Designing a nanobody against arsenate reductase

The target was arsenate reductase from Pseudomonadota: MFTIYHNPRCSKSRQTLALLEEQAQKVNKDIAIVEYLKTPLSHDDIRQLLVQLDCSALNMMRVKETEFSEQNLKGANEEVLIDAMANTPKLVERPIVTNGSKAIIGRPPENVLEFF

The starting nanobody, numbered sequentially like the target, was: QVQLVESGGGLVQPGGSLRLSCAASGFTYEYGGRYAMGWFRQAPGQGLEAVAAISERGSRTYYADSVKGRFTISRDNSKNTLYLQMNSLRAEDTAVYYCAARRYTPTLNSDLYDYWGQGTLVTVSS

Here is the predicted structure of the unmutated complex.
Amino acid sequence: MFTIYHNPRCSKSRQTLALLEEQAQKVNKDIAIVEYLKTPLSHDDIRQLLVQLDCSALNMMRVKETEFSEQNLKGANEEVLIDAMANTPKLVERPIVTNGSKAIIGRPPENVLEFF
Amino acid sequence: QVQLVESGGGLVQPGGSLRLSCAASGFTYEYGGRYAMGWFRQAPGQGLEAVAAISERGSRTYYADSVKGRFTISRDNSKNTLYLQMNSLRAEDTAVYYCAARRYTPTLNSDLYDYWGQGTLVTVSS
Repeated sequence: MFTIYHNPRCSKSRQTLALLEEQAQKVNKDIAIVEYLKTPLSHDDIRQLLVQLDCSALNMMRVKETEFSEQNLKGANEEVLIDAMANTPKLVERPIVTNGSKAIIGRPPENVLEFF
Repeated sequence: QVQLVESGGGLVQPGGSLRLSCAASGFTYEYGGRYAMGWFRQAPGQGLEAVAAISERGSRTYYADSVKGRFTISRDNSKNTLYLQMNSLRAEDTAVYYCAARRYTPTLNSDLYDYWGQGTLVTVSS
């Protein structure tokens, strides 16, 4: 089972989903699509993804977004950044794909192929 | 701007050991602050070959089959330094070794790395 945290308006998110669908079908694995802008990640969801990505909160974020600077997040600690992502879903980098134990960010989209 | 500088290369006998270092600098908030990193090598007349990769926090590591069990990648984020411990060296390990960095997930695909060092030469010869 794969889960993709998806933004359909993002070309890299669409490309990652297409690659994931193609490969998952070959191995008969299901895909759950979560539109994280409509169904925001909880704090616990974010912490779980950070473990699976093996990265800092900052590396899971879109630091060039206006909302990042408007919330004065430069230099903020890990918990403040996690809180910001939970409260402002636009700050989450996309797409994120997980198999429940390991996650990748589809930038480039071909990163998803590491699951196969 | 991100800069990567390798050191620790040299001449070593077969069966010997060597530790490479890569000093990283210039990470800024606009570039994510920290990077996944890897070691790649190029022997004379050959293409670039993956050696090892490591996640931003260092808890996940990946190795090419040719070095598995002999080489260990590690990092010390307090020093912004990447390491490659090379044990049981063989003549085929002779190459220029490059440090590389990318944002997000570590990979053994050299084409996906954004920043590269200048390389350090390792020669394994009796």

The structures and binding effects described here, however plausible, were computed and not measured.

The first candidate carried E56->H and S59->N in the binder's CDR2. Should these substitutions be adopted, the prediction ran, the target would be held more weakly. In the starting design, which served as parent, E56 hydrogen-bonded to target S56 and N59, and binder S59 to target D54. The candidate could not be placed reliably on the target. Histidine may have been a poor substitute for a carboxylate accepting several hydrogen bonds, although the two changes were not separated.

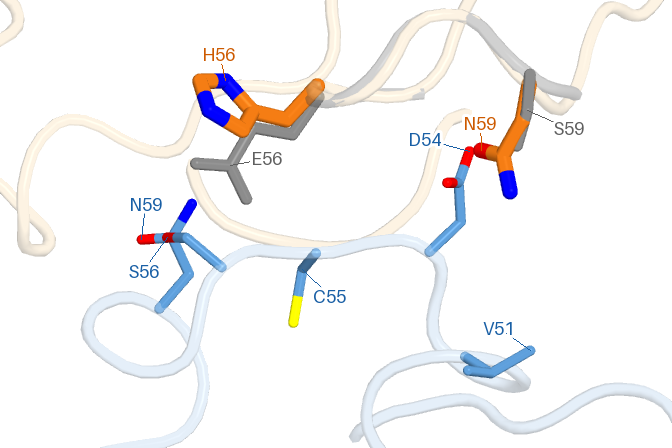
E56->H and S59->N laid onto the parent's pose, with old side chains in gray, new ones in orange, and target residues, including D54, S56 and N59, in blue. Only one of the repeated predictions is pictured each time, with dashes for its possible hydrogen bonds; the text goes by what most predictions agree on, which may be fewer bonds.

In the model, Y62->Q in CDR2 with R103->L in CDR3 appeared to leave the binder worse at binding. Y62 had hydrogen-bonded to target K102, and R103 to target N59 and the backbone of M61. No dependable complex emerged, but a leucine side chain cannot donate hydrogen bonds, which suggested one cause.

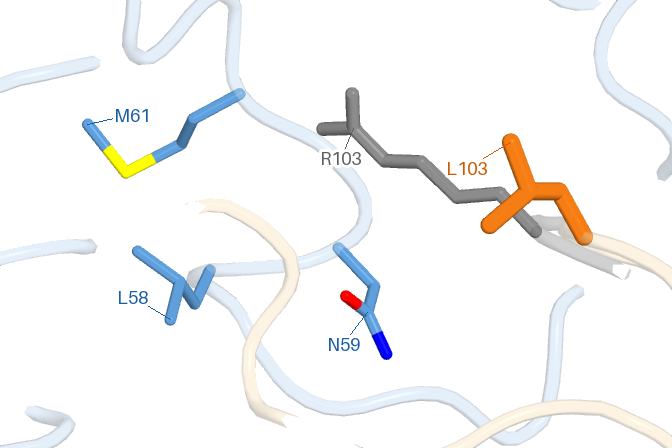
R103->L beside target L58, N59 and M61.

Had the binder taken on G58->S and R103->H, the expected result would have been a loss of binding. G58, in CDR2, had only grazed target D54. The new arrangement was uncertain, though histidine, while polar, was perhaps too short to bridge target N59 and M61 as arginine had.

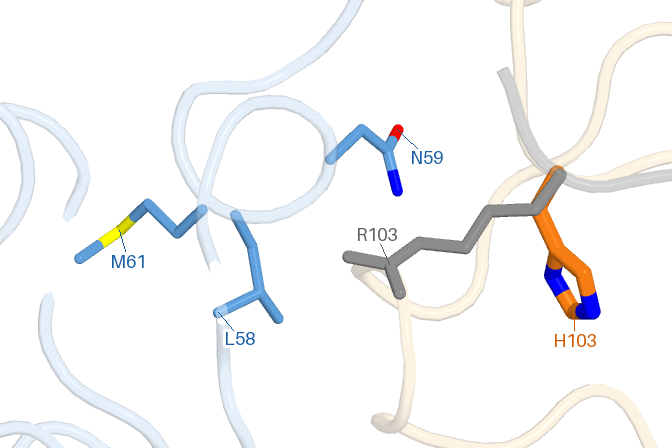
R103->H beside target L58, N59 and M61.

The computed outcome of R60->Y in CDR2 with T105->L in CDR3 was poorer engagement of the target. R60 had lain at the fringe of target Q52 and D54, while T105 rested against target I104. Leucine may have crowded that spot, but without a trustworthy structure neither substitution could be singled out.

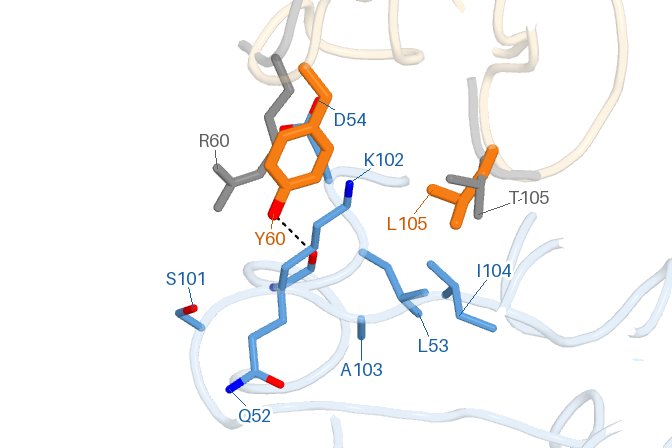
R60->Y and T105->L among target Q52, D54, K102 and I104.

With Y29->M in CDR1 and R60->K adopted, the target was predicted to be held more weakly. The ring of Y29 had lain against target L58 and G75, a surface that flexible methionine might cover less well. Lysine kept the positive charge at binder position 60, but the candidate's own contacts were unresolved.

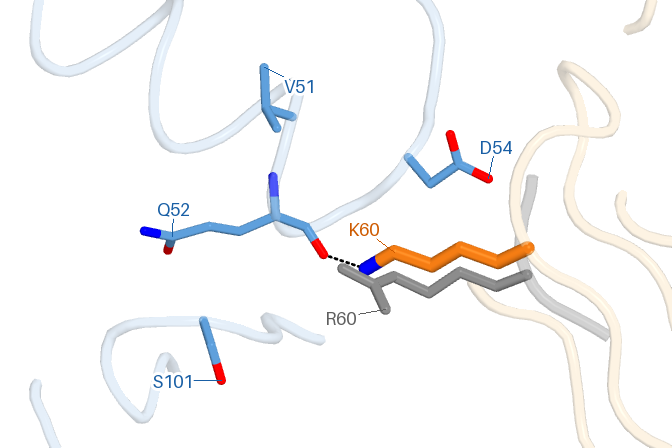
R60->K near target Q52, D54 and S101.

Y104->R, alone in CDR3, appeared in the model to make the binder worse at binding. The tyrosine had hydrogen-bonded to target E93 and nestled against E93, I105 and R107. Arginine might in principle have paired with the glutamate, but no convincing fit was found. Losing the ring and bringing a positive charge near target R107 were both plausible costs.

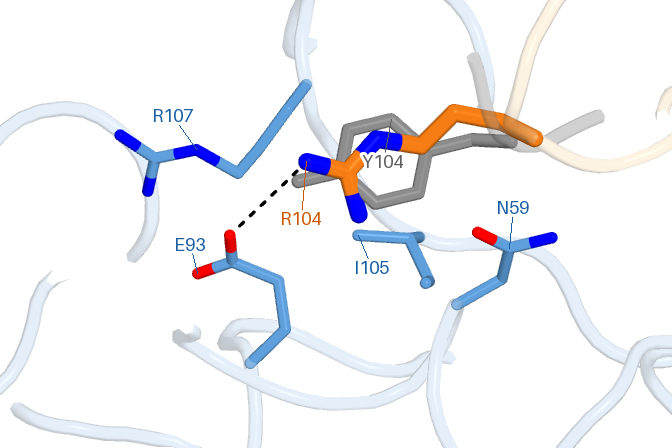
Y104->R with target E93, I105 and R107.

Were the binder to take on Y29->D and P106->A, the calculation indicated, binding would decline. P106, in CDR3, had only brushed target E114, whereas Y29 had covered target L58 and G75. A short, charged aspartate seemed ill suited to that nonpolar patch, and removing proline may have loosened CDR3. The structure was too uncertain to distinguish these explanations.

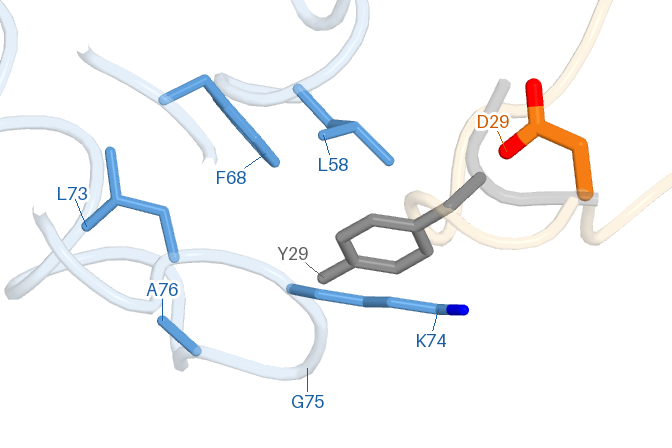
Y29->D laid onto the parent's pose, near target L58, K74 and G75.

For Y35->E in CDR1 with G58->Y, the predicted outcome was a loss of engagement. Y35 had made no lasting contact, G58 had scarcely reached target D54, and the candidate had no well-defined placement. The contacts therefore did not explain the result, although either change might have disturbed the shape of the binder's loops.

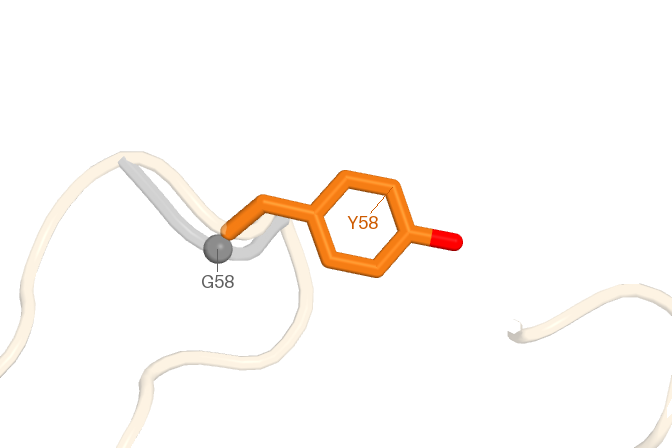
G58->Y, with no target residue close enough to be drawn.

Should R103->V be adopted by itself, the model suggested, the target would be held more weakly. No reliable complex was obtained, but valine's side chain could not have supplied the hydrogen bonds to target N59 and the M61 backbone. This candidate isolated a position previously changed only in pairs, and supported the inference that it needed a long hydrogen-bond donor.

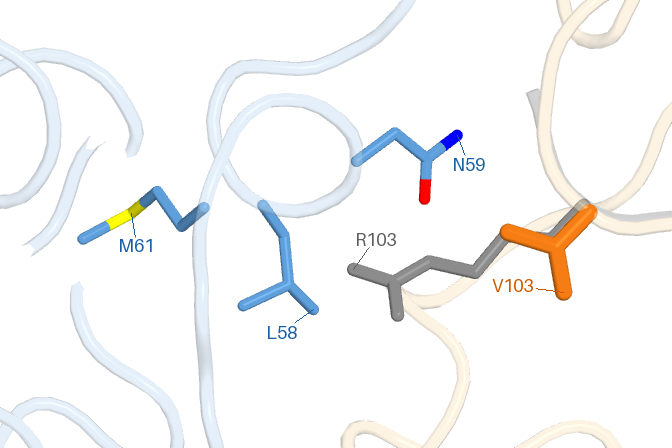
R103->V beside target L58, N59 and M61.

As modelled, the CDR3 pair R102->Y and T105->S left the binder worse at binding. R102 had hydrogen-bonded to the backbone of target R107, and T105 had leaned on target I104. Tyrosine may have missed that backbone, and serine lacks threonine's methyl group for packing, but the new contacts could not be established.

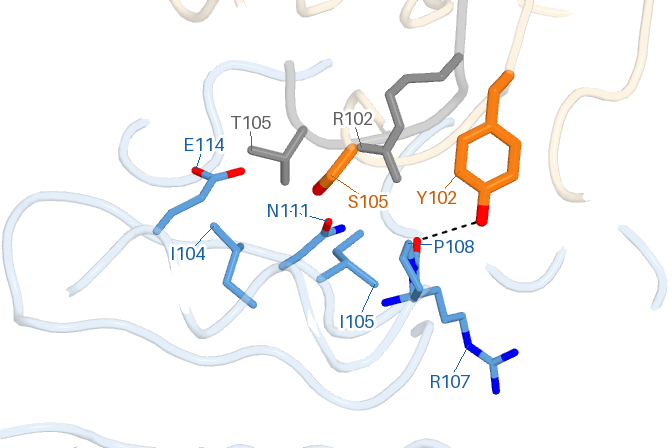
R102->Y and T105->S with target I104, I105, R107 and N111.

Were the binder to take on Y104->N, the predicted result would be a loss of binding. Asparagine can form hydrogen bonds, but it was probably too small to reach target E93 while also covering I105 and R107, as tyrosine had. Its actual position remained uncertain. Since arginine had also fared poorly here, polarity alone seemed insufficient, and the broad aromatic ring was likely to matter.

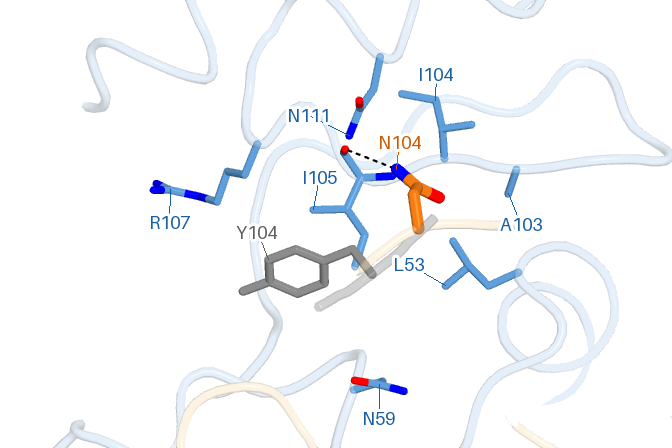
Y104->N with target N59, I104, I105 and R107.

The computed outcome of R60->I for engagement of the target was an improvement. Where arginine had merely skirted target Q52 and D54, isoleucine packed against D54. A compact, branched side chain probably settled there more readily than a long, mobile one, since even a charged target residue offers carbon atoms to pack against. Tyrosine and lysine, neither of them compact, had been tried here only alongside other changes. This candidate became the parent.

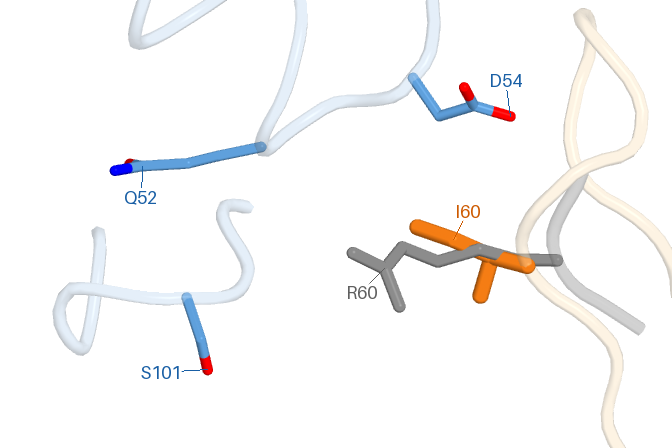
R60->I near target Q52, D54 and S101.

Should S59->R and T105->L be added to the new parent, the target would be held far more weakly, according to the model. Binder S59 had hydrogen-bonded to target D54 through both backbone and side chain, and T105 had sat against target I104. No credible arrangement of the complex was found. Leucine at binder position 105 had now appeared in two weaker candidates, hinting at limited room there, although it had not been tested alone.

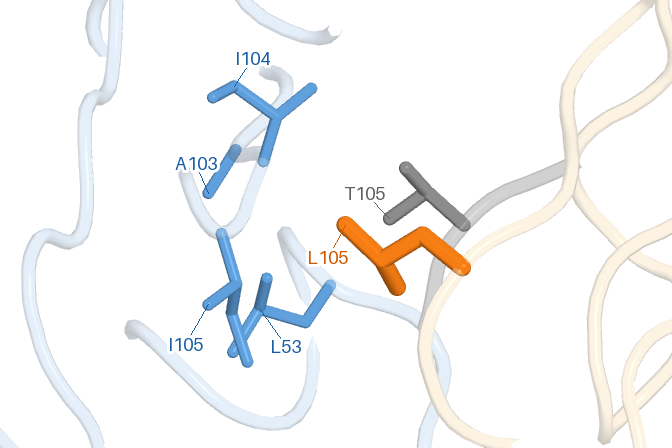
T105->L among target L53, A103, I104 and I105.

In the model, Y31->F in CDR1 with L112->F in CDR3 appeared to leave the binder better at binding. F31 lay against target V63 just as the tyrosine had, now without a hydroxyl group near that nonpolar side chain. F112 kept the contact with target P108, and aromatic rings often stack well on proline. Elsewhere, binder T107 gained a hydrogen bond to target N111, and binder N109 gained one to target E110, suggesting that CDR3 had seated itself more closely. Neither substitution could be credited alone, and both were carried forward in the new parent.

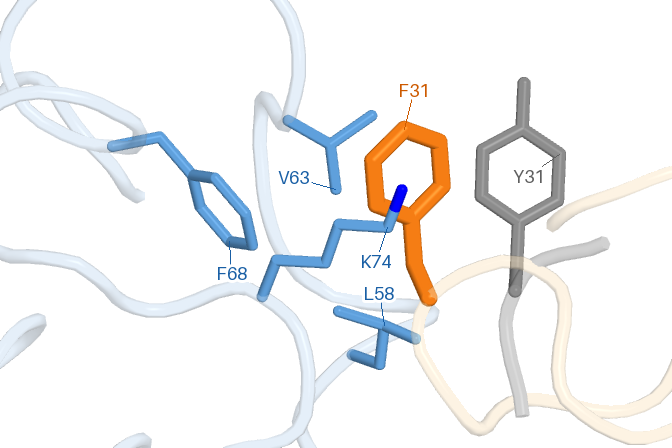
Y31->F, with the old binder laid onto the new pose, near target L58, V63, F68 and K74.

Had the binder taken on S59->R and R102->P, the expected result would have been weaker binding. R59 retained the backbone hydrogen bond to target D54 and added packing and a salt bridge, an apparently favorable exchange. P102, however, made no stable contact, giving up the bond to the backbone of target R107. Its neighbors suffered too: binder R103 lost hydrogen bonds to the backbones of target L58 and M61, and Y104 came away from target I105. Proline restricts backbone geometry, so a distortion of this stretch of CDR3 was the likelier cause.

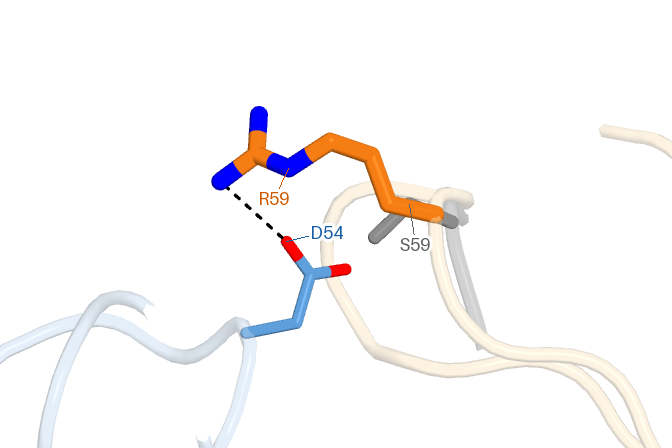
S59->R beside target D54.

The predicted outcome of E56->R was a large loss of engagement. The glutamate had fitted against target C55 and S56, hydrogen-bonding to the backbone and side chain of S56 and to N59. Arginine is longer and oppositely charged, and it donates hydrogen bonds where glutamate accepts them. Although the candidate could not be positioned with any assurance, the result agreed with the earlier histidine candidate in suggesting that this site favored a carboxylate.

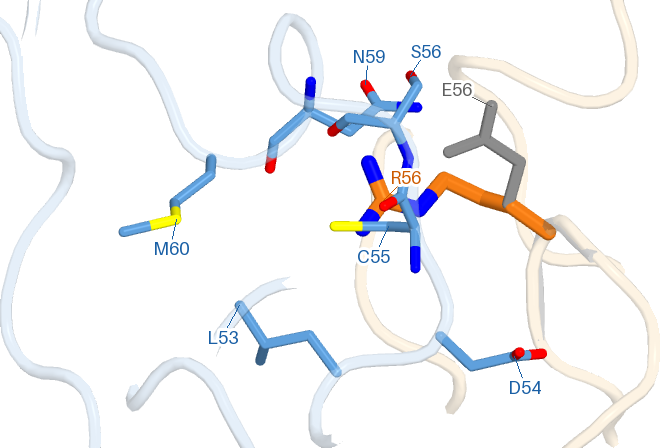
E56->R laid onto the parent's pose, with target D54, C55, S56 and N59.

With Y104->R and T105->V adopted, the target was expected to be held far more weakly. In this parent, Y104 still engaged target E93, I105 and R107, while T105 touched target L53 and I104 and hydrogen-bonded to N111. Valine has nearly the shape of threonine but lacks its hydroxyl group. The new contacts were unresolved, but Y104->R had already been unfavorable alone, so it probably contributed again, leaving valine's share unknown.

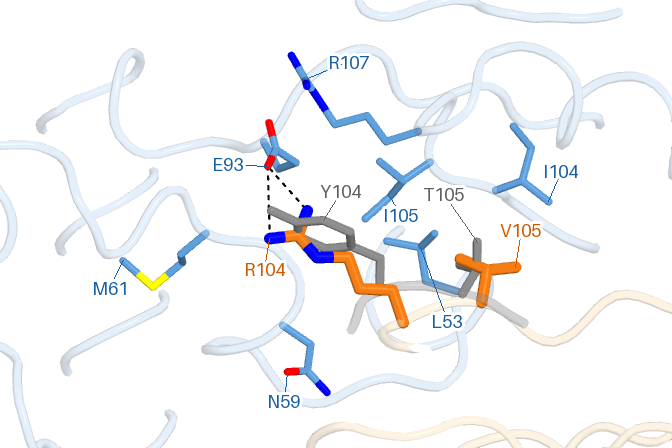
Y104->R and T105->V with target L53, E93, I104, I105 and R107.

As modelled, S59->R with L108->M in CDR3 left the binder better at binding. Arginine again kept the backbone hydrogen bond to target D54 and replaced serine's side-chain bond with packing and a salt bridge. L108 had hardly touched target E114, and M108 made no persistent contact, while binder T105 lost its hydrogen bond to target N111. The charge pairing was the most plausible source of the gain, though it was never isolated. On that reading, T105->L and R102->P had masked its benefit in earlier candidates. Both new substitutions were kept.

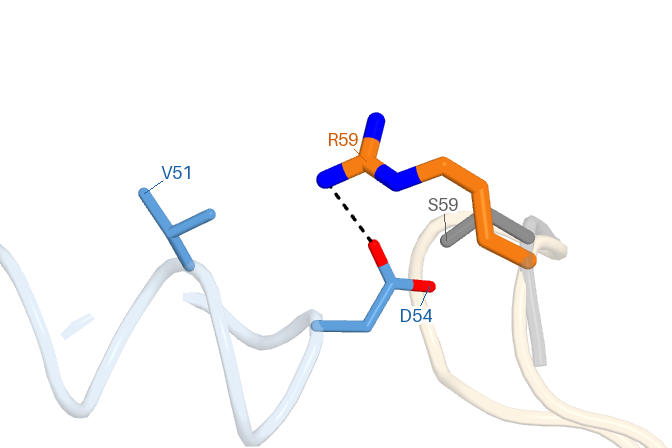
S59->R with target V51 and D54.

This last candidate was the best overall. It carried Y31->F, S59->R, R60->I, L108->M and L112->F, and it was predicted to bind far better than the starting design, with moderate confidence in the modelled interface.

Its sequence was: QVQLVESGGGLVQPGGSLRLSCAASGFTYEFGGRYAMGWFRQAPGQGLEAVAAISERGRITYYADSVKGRFTISRDNSKNTLYLQMNSLRAEDTAVYYCAARRYTPTMNSDFYDYWGQGTLVTVSS

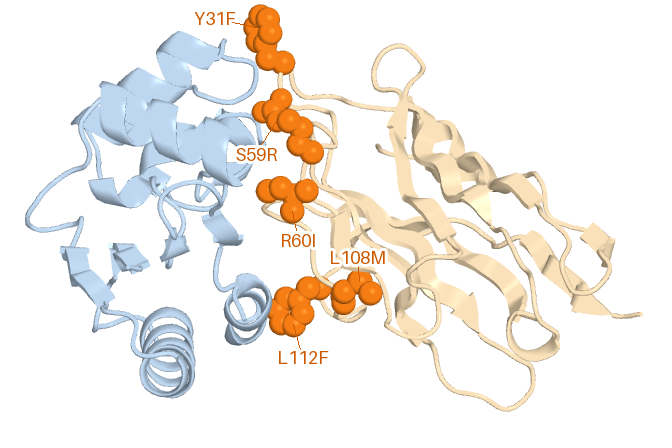
The whole final complex, with the target in pale blue, the binder in pale orange, and the side chains that differ from the start as orange spheres.

Taken together, the predictions favored a binder that gripped this target mainly through CDR2 and CDR3. In CDR2, they favored surrounding target D54 with hydrogen bonds from binder S55, R57 and G58, a positive side chain at position 59, and a compact nonpolar one at 60, while a glutamate at 56 accepted hydrogen bonds from target S56 and N59. In CDR3, they favored long hydrogen-bond donors at 102 and 103 to reach the target's backbone, a tyrosine at 104 to meet target E93 and I105, and a small threonine at 105. Polar side chains at binder positions 107 and 109 engaged target N111 and E110, and phenylalanines at 31 and 112, tested only together, were preferred near target V63 and P108.

The clearest things to avoid, each predicted to weaken binding on its own, were reversing the charge at binder position 56, putting a short nonpolar residue at 103, and replacing the ring at 104 with a nonaromatic polar side chain. Paired substitutions argued more tentatively against proline at 102, leucine at 105, and giving up the glycine at 58 or the tyrosine at 29.